A histidine on a β-strand, flanked in sequence by two arginines, marked the binding site on the target, a bacterial protein of the Tir chaperone family. The starting design was a helical minibinder of 63 residues. All structures and effects described here came from computation, and none was measured experimentally.

Target sequence: MVNDYLRRFASASELDVSPLDEDGYAEVSRGSAKVGVNVLEEHGVLLLLSRIMDVPKEEREGFYRRLLELNFLVTSDAAFAIDRDRDAVYLRAHRRLSGLDYEEFEDLLGKVAEVADEWDDRLAELFPRD

Starting binder sequence: MSEFAKFALDLVYKYRDDMSKENFDYVIKQIEENSSPEHDDIIIDVLYIIAIIMQDKREKKRN

Folding the sequences together gives this model.
């Protein structure tokens, strides 16, 4: 199922898409962004994950506020989130495979790739690392 | 415990050396407290930590 959806997505989107490997992992590249596609097929779960940037050392409150504002306006069913172990921002989304059709898959993966590509560089410009 | 919760628990233990103690303790607690099948959606949220670890390991292999 997901391997077929990835092939259709690659054909429709012009993005660089790796095929699903034997561990259930694929990558989609859009500009600077890479989106990890993690398929837990035996358990019916799709996880999308894209690393955006490290949390900056300065202006951290403004940075967190901007992430929350983006989650309200631009991420749709995805969300920016911070992994505390890495102190890094990821854009993430998941779905159950049950009931997932191609249009929902395309919309979700396309949105995650689009938002990650737009905001990885823009956030770094607004909140430069030293 | 649901089959999904058992699967998640096994993964967390497999990758426990790749997590902080704080994340490991939190994730184990979440899985154990939400081990019924009606709570499987809550357990999906903790699997993002595992997915991050797996992607990091894949990135290192490419170097």
């Amino acid at each position: 199922m997901v391997n077929d959806y990835l092939r259709r997505f690659a054909s429709a989107s012009e993005l660089d898409v790796s095929p699903l490997d034997e561990d259930g992992y694929a990558e989609v590249s859009r500009g600077s962004a890479k989106v990890g596609v993690n398929v837990l097929e035996e358990h019916g779960v799709l996880l999308l994950l894209s690393r955006i940037m490290d949390v900056p050392k300065e202006e951290r409150e403004g940075f967190y506020r901007r992430l929350l504002e983006l989650n309200f306006l631009v991420t749709s069913d995805a969300a920016f989130a911070i992994d505390r172990d890495r102190d890094a921002v990821y854009l993430r989304a998941h779905r159950r495979l049950s009931g997932l059709d191609y249009e929902e898959f395309e919309d979700l993966l396309g949105k995650v790739a689009e938002v990650a590509d737009e905001w990885d560089d823009r956030l770094a410009e607004l909140f430069p690392r030293d | 415990m649901s089959e999904f919760a058992k699967f998640a628990l096994d993964l967390v233990y497999k990758y426990r050396d790749d997590m902080s103690k704080e994340n490991f303790d939190y994730v184990i607690k979440q899985i154990e407290e939400n081990s019924s099948p009606e709570h499987d959606d809550i357990i999906i949220d903790v699997l993002y930590i595992i997915a991050i670890i797996m992607q990091d390991k894949r990135e290192k292999k490419r170097n």

The binder's third helix initially lay across the target's strands, with Ile44, Tyr48 and Ile52 along the contact face. Its first helix met target Leu40, His43 and Val45, and the start of its second helix met target Arg84 and Asp85. Each variant carried two replacements in the binder and was compared with the parent, the best design up to that point.

## Variant 1

For binding to the target, F7W with I44M was predicted to be detrimental. Binder Phe7 had rested against target Leu40 and His43, whereas the bulkier tryptophan made no stable contact. Met44 still touched target Val45 and His94 but exchanged Arg96 for Leu47. Binder Ser20 also lost its hydrogen bonds to target Asp85, and new contacts elsewhere apparently did not compensate.

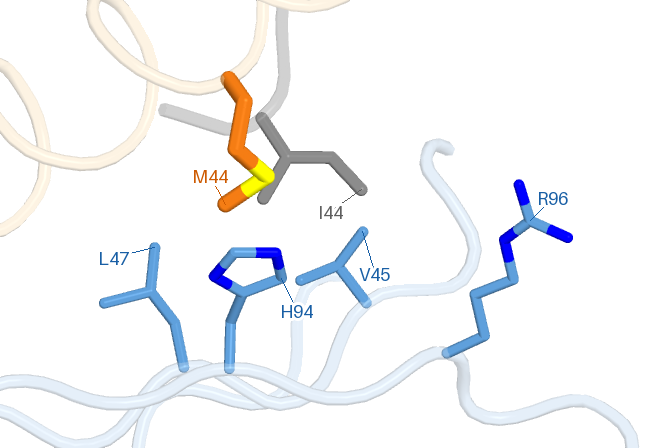
I44M near target Val45, Leu47, His94 and Arg96, with the old side chain in gray, the new one in orange and target residues in blue. Only one of the repeated predictions is pictured each time, with dashes for its possible hydrogen bonds; some don't hold up in repeat predictions, and the text doesn't count them.

## Variant 2

With I44E and Q55W, modelled association was disfavored relative to the parent. Glu44 formed a salt bridge with target Arg96 and a hydrogen bond to His94 but gave up nonpolar contact with Val45. Trp55 lost the glutamine's hydrogen bond to target Asn38 and lay against Lys34, Leu49, Ser50 and Arg51. The binder shifted, pulling its Phe4 and Phe7 off target His43.

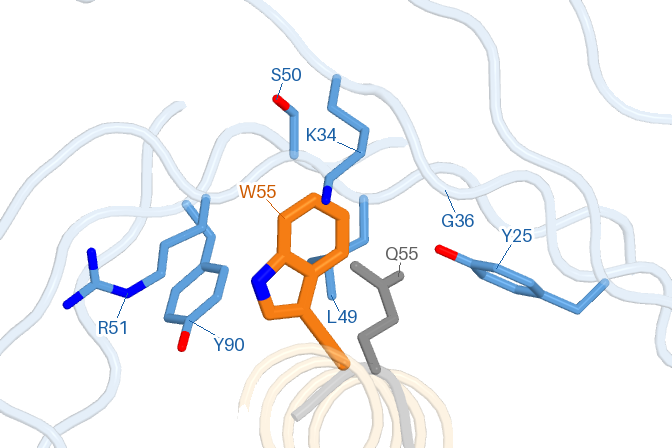
Q55W with target Tyr25, Lys34, Leu49, Ser50 and Arg51.

## Variant 3

F4L with N23T improved predicted affinity over the parent. Leu4 kept contact with target His43 but no longer reached Val45. Thr23 retained a hydrogen bond to target Asp85 while releasing Arg84, and binder Asp45 gained a salt bridge with target Arg92. Both new side chains touched less of the target, so their contacts did not readily explain the gain. This variant became the parent.

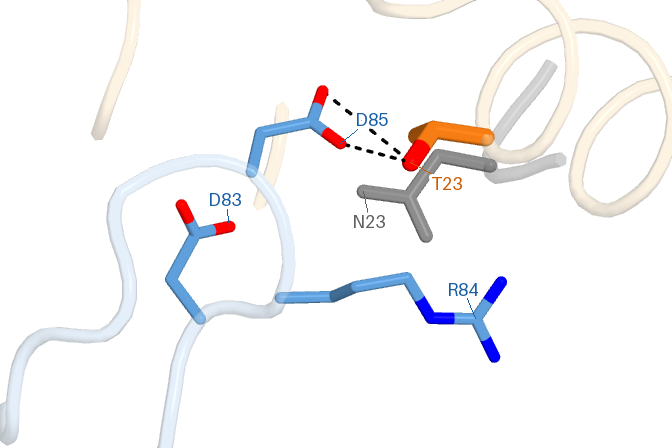
N23T beside target Asp83, Arg84 and Asp85.

## Variant 4

F7P with I44H was computed to be unfavorable for binding. Pro7 touched target His43 and made a backbone hydrogen bond to it, but lacked the phenylalanine's contact with Leu40. His44 had the same partners as the isoleucine, and the bridge from binder Asp45 to target Arg92 disappeared. Proline may have distorted the first helix, or the more polar histidine may have suited target Val45 poorly.

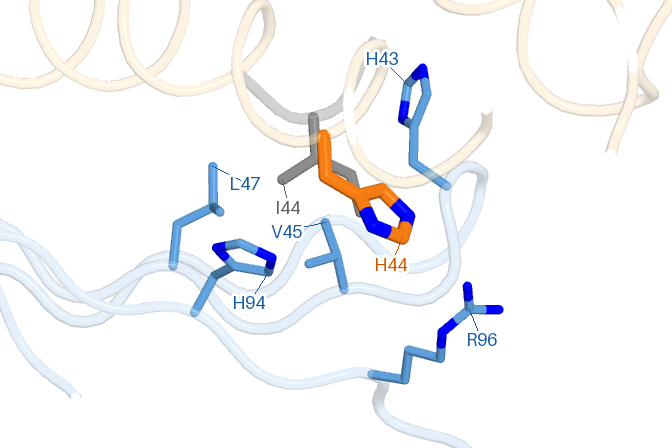
I44H among target Val45, His94 and Arg96.

## Variant 5

The binder carrying L4W and I52M was predicted to associate far less favorably than the parent. Trp4 extended beyond target His43 to Val45 and Arg96, while binder Ile44 lost contact with that arginine, suggesting that the large ring crowded its neighbor. Met52 retained the isoleucine's partners, target Leu49, Asp83, Arg86 and Tyr90, although its flexibility may also have carried a cost.

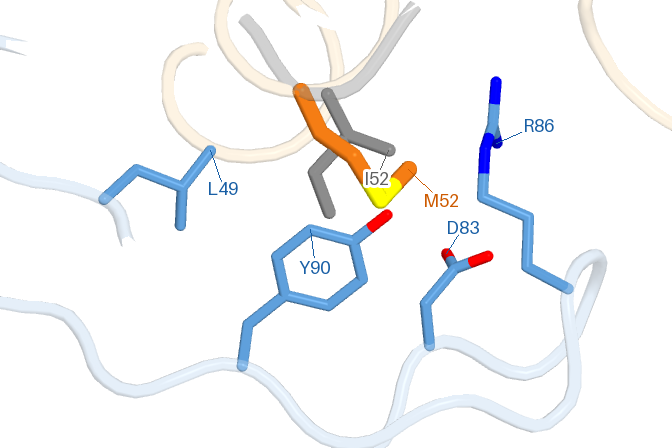
I52M against target Leu49, Asp83, Arg86 and Tyr90.

## Variant 6

Computed affinity was essentially retained with M19F and E22Q. Binder loop position 19 only grazed target Asp85 as either residue. Gln22 stayed against target Arg84 but, being uncharged, lost the salt bridge. That peripheral ion pair appeared dispensable, and the parent was kept.

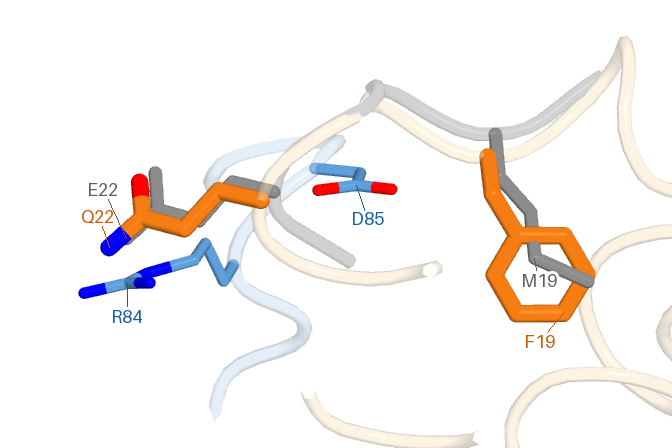
E22Q and M19F near target Arg84 and Asp85.

## Variant 7

L47F with E59V was neutral for predicted binding. Binder Leu47 had scarcely reached the target, whereas Phe47 settled against target Leu40. Val59 gave up the glutamate's marginal contact with target Lys34. Binder Gln55 also lost contact with target Tyr25, which may have offset any benefit from the ring.

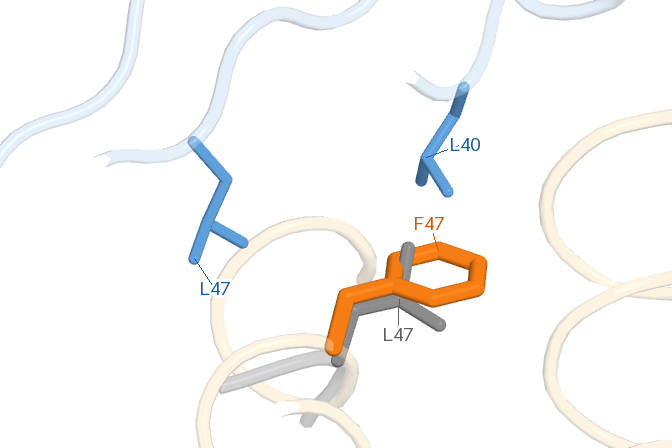
Binder L47F beside target Leu40 and Leu47.

## Variant 8

For I52Q with R62I, computed association was weaker than for the parent. Gln52 hydrogen-bonded to target Arg86 and lost Asp83, placing a polar amide against Leu49 and Tyr90, where a hydrocarbon probably fitted better. Ile62 abolished the salt bridge to target Glu27. Either change could have accounted for the decline.

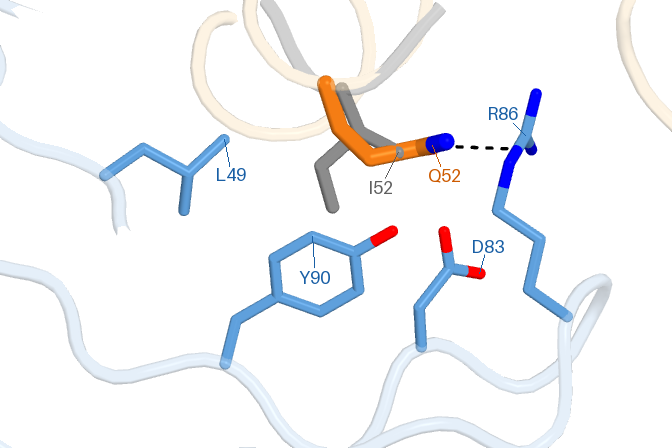
I52Q with target Leu49, Asp83, Arg86 and Tyr90.

## Variant 9

E22Q with R58K left predicted affinity about unchanged. Gln22 again lost the salt bridge to target Arg84. Lys58 preserved the arginine's pairing with target Asp23 and contact with Tyr25, and added a bridge to Asp21. Either basic side chain seemed to suit this acidic loop.

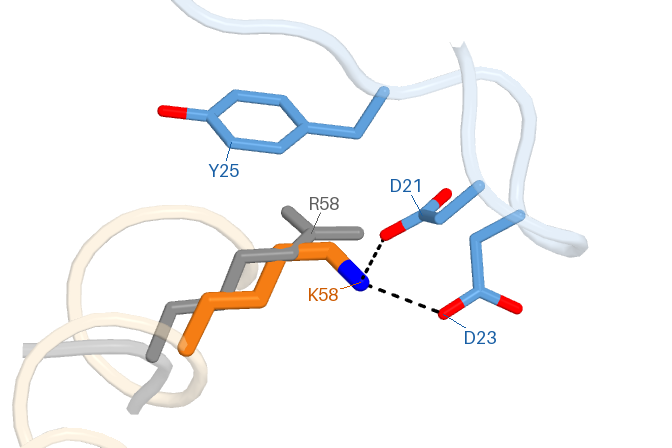
R58K near target Asp21, Asp23 and Tyr25.

## Variant 10

In the model, L47F with E59I neither helped nor hindered binding. Phe47 again reached target Leu40, and Ile59 made no lasting contact. Binder Gln55 withdrew from target Tyr25 and Leu49, so contact gained midway along the helix was once more accompanied by losses farther down.

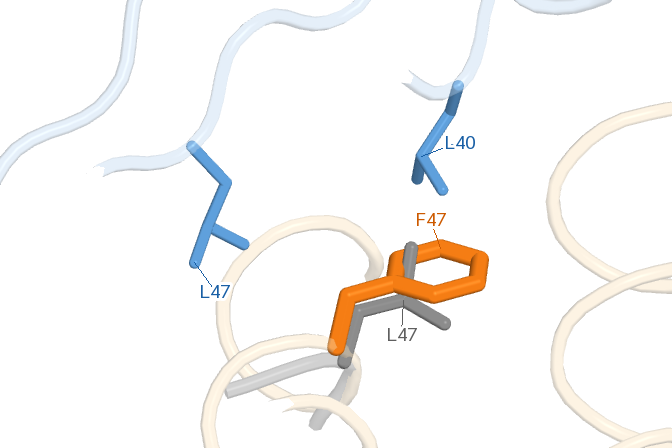
Binder L47F with target Leu40 and Leu47.

## Variant 11

Association of the binder bearing D45G and L47M was predicted to be on par with the parent. Gly45 removed the salt bridge to target Arg92, while the longer Met47 reached target Leu40. Binder Ile44 lost contact with target Arg96. These changes either offset one another or individually mattered little.

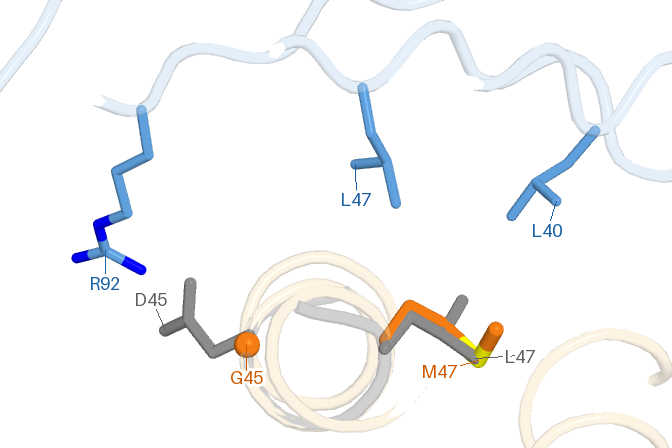
Binder L47M and D45G near target Leu40, Leu47 and Arg92.

## Variant 12

I44F with Y48W greatly diminished predicted affinity. Binder Tyr48 had hydrogen-bonded to target His94 and to the backbone at Ala93 and His94. Trp48 covered much the same surface without those bonds, and Phe44 traded target Arg96 for Leu47. Two enlarged side chains one helical turn apart may have overfilled the center of the interface.

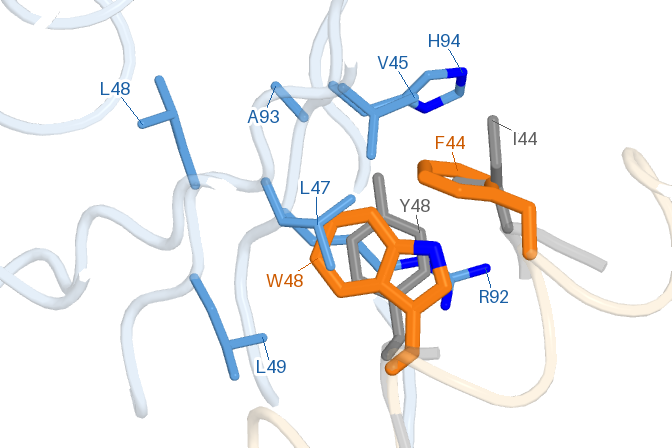
Y48W and I44F over target Val45, Leu47, Leu49, Arg92, Ala93 and His94.

## Variant 13

E3K with A51F was predicted to benefit binding. Binder Ala51 had hardly touched the target, whereas Phe51 lay against target Asn38, Leu40 and Leu47, plausibly filling unused space over a largely nonpolar patch. Lys3 made closer contact with target His43 than the glutamate had, so the gain could not be assigned to the ring alone.

Binder Gln55 acquired a hydrogen bond to the backbone of target Leu49 and left Tyr25. Binder Tyr48 lost its bond to target Ala93, and binder Arg58 its bridge to target Asp23. This variant became the parent.

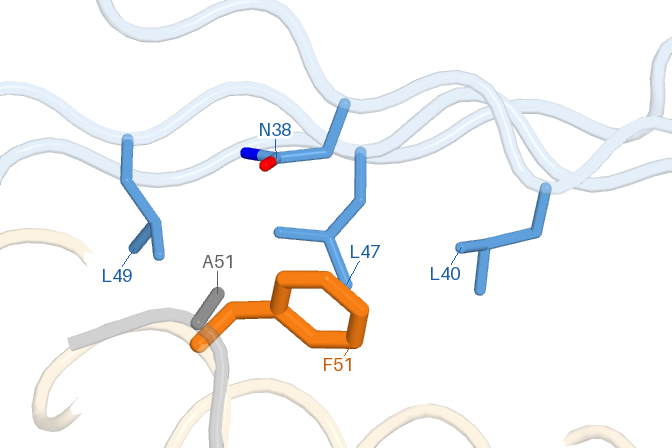
A51F against target Asn38, Leu40, Leu47 and Leu49.

## Variant 14

With Y48I and I52V, modelled association roughly matched that of the parent. Ile48 touched only target Arg92, forfeiting the tyrosine's hydrogen bonds to His94, and the shorter Val52 no longer reached target Arg86. Binder Ile53 took up contact with that arginine, and binder Gln55 returned to target Tyr25 and Asn38, perhaps compensating. The parent was retained.

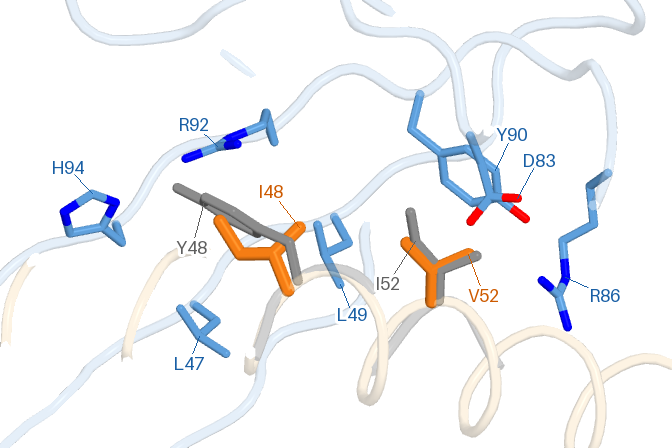
Y48I and I52V with target Leu49, Asp83, Arg86, Tyr90, Arg92 and His94.

## Variant 15

Computed affinity fell sharply with M19Q and D41R. Binder Asp41 had formed a salt bridge with target Arg96, but neither Arg41 nor Gln19 held a stable contact. The binder moved, and its first helix lost contacts with target His43. Since position 19 had been marginal, repulsion between the two arginines was the likelier cause.

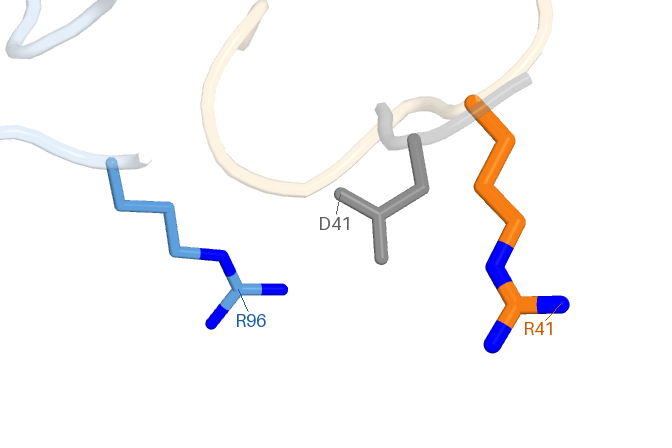
D41R and target Arg96.

## Variant 16

L4F with Y48I had an adverse effect on predicted binding. Phe4 touched target His43, as the leucine had. Ile48 kept target Leu49 and Arg92 but lost Leu47, Ala93 and His94. Because Y48I had been tolerated in variant 14, the result hinted that the larger residue at binder position 4 was unfavorable, although its contacts did not show why.

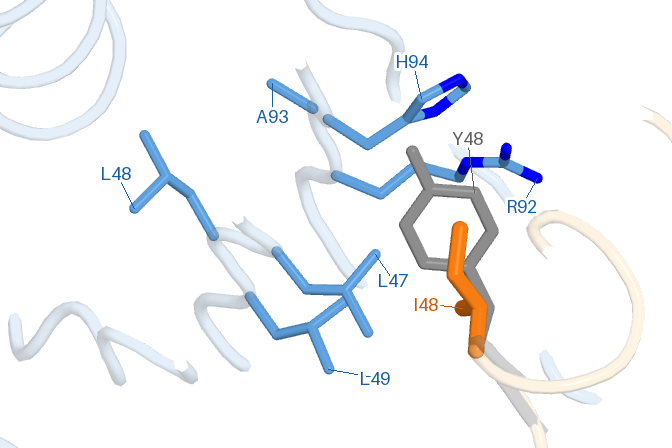
Y48I near target Leu47, Leu49, Arg92, Ala93 and His94.

## Variant 17

The binder with H39G and D41E was expected to associate about as well as the parent. Binder loop position 39 had no persistent target contact before or after. Glu41 preserved the salt bridge to target Arg96 and added a hydrogen bond to His94, suggesting that charge mattered more here than length.

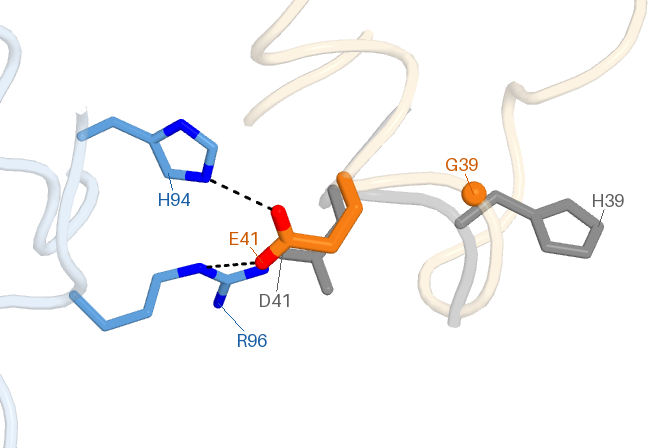
D41E and H39G with target His94 and Arg96.

## Variant 18

Predicted affinity held roughly steady with T23N and D45Q. Asn23 hydrogen-bonded to target Asp85 as the threonine had, and binder position 45, already disengaged in this parent, remained so. The tolerated return to asparagine pointed toward F4L as the more useful replacement in variant 3, without isolating it.

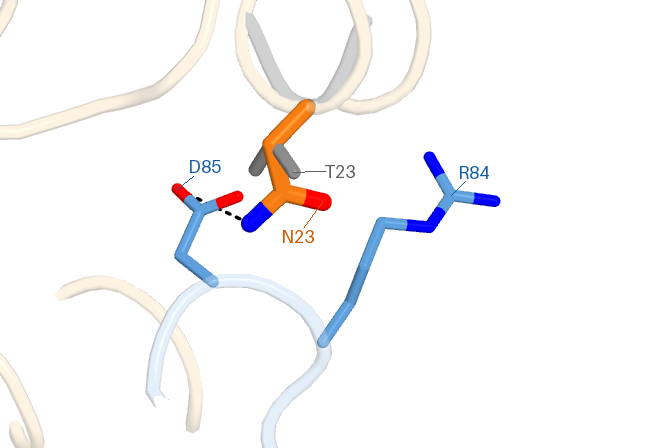
T23N beside target Arg84 and Asp85.

## Variant 19

Y48I with R62K made little difference to modelled binding. Ile48 lay against target Leu47, Leu49 and Arg92 without the bonds to His94, and binder Gln55 again recovered target Tyr25 and Asn38. Lys62 maintained the salt bridge to target Glu27 and remained near the like charge of Lys34. The tyrosine's hydrogen bonds thus appeared replaceable, and the parent was kept.

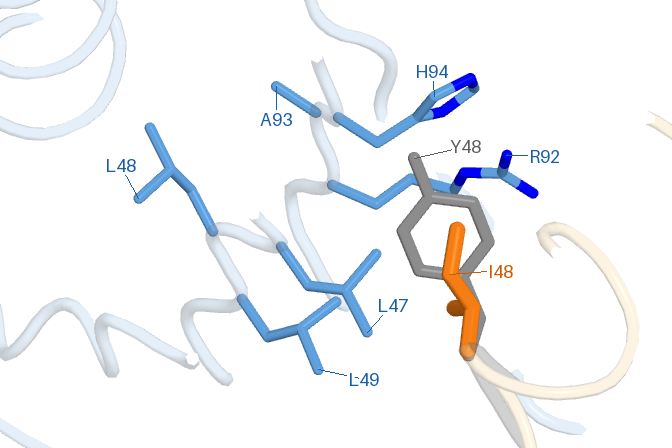
Y48I among target Leu47, Leu49, Arg92, Ala93 and His94.

## Final design and site preferences

The best design was variant 13, which differed from the start by E3K, F4L, N23T and A51F. It was predicted to bind far better than the starting design, with a confidently modelled interface.

Final binder sequence: MSKLAKFALDLVYKYRDDMSKETFDYVIKQIEENSSPEHDDIIIDVLYIIFIIMQDKREKKRN

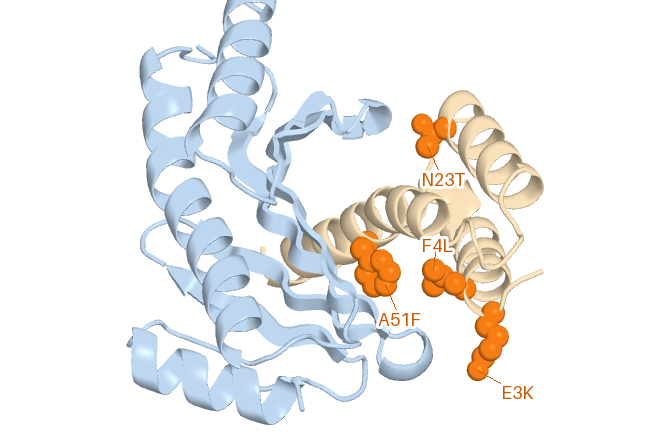
The final complex, with the target in pale blue, the binder in pale orange and side chains that differ from the start as orange spheres.

Although paired replacements left individual contributions uncertain, the predictions favored a mainly nonpolar face on the third helix. This comprised binder Ile44 on target Val45 and His94, Phe51 on target Asn38, Leu40 and Leu47, and a β-branched residue at binder position 52 on target Leu49 and Tyr90. Binder position 48 accepted tyrosine or, in two of three pairings, isoleucine. Near target His43, the favored binder residues were Lys3, Leu4 and Phe7.

Around this core, the predictions favored an acid at binder position 41 for target Arg96 and a small hydrogen-bonding residue at 23 for target Asp85. Arginine or lysine served at binder positions 58 and 62, facing the target's acidic loop and Glu27. The binder's salt bridges to target Arg84 and Arg92 appeared optional.

The computed outcomes argued against a positive charge at binder position 41, tryptophan at 4, 7, 48 or 55, proline at 7, methionine or glutamine at 52, and each tested alternative to Ile44. Added contacts alone were a poor guide to predicted affinity, especially when they displaced existing ones.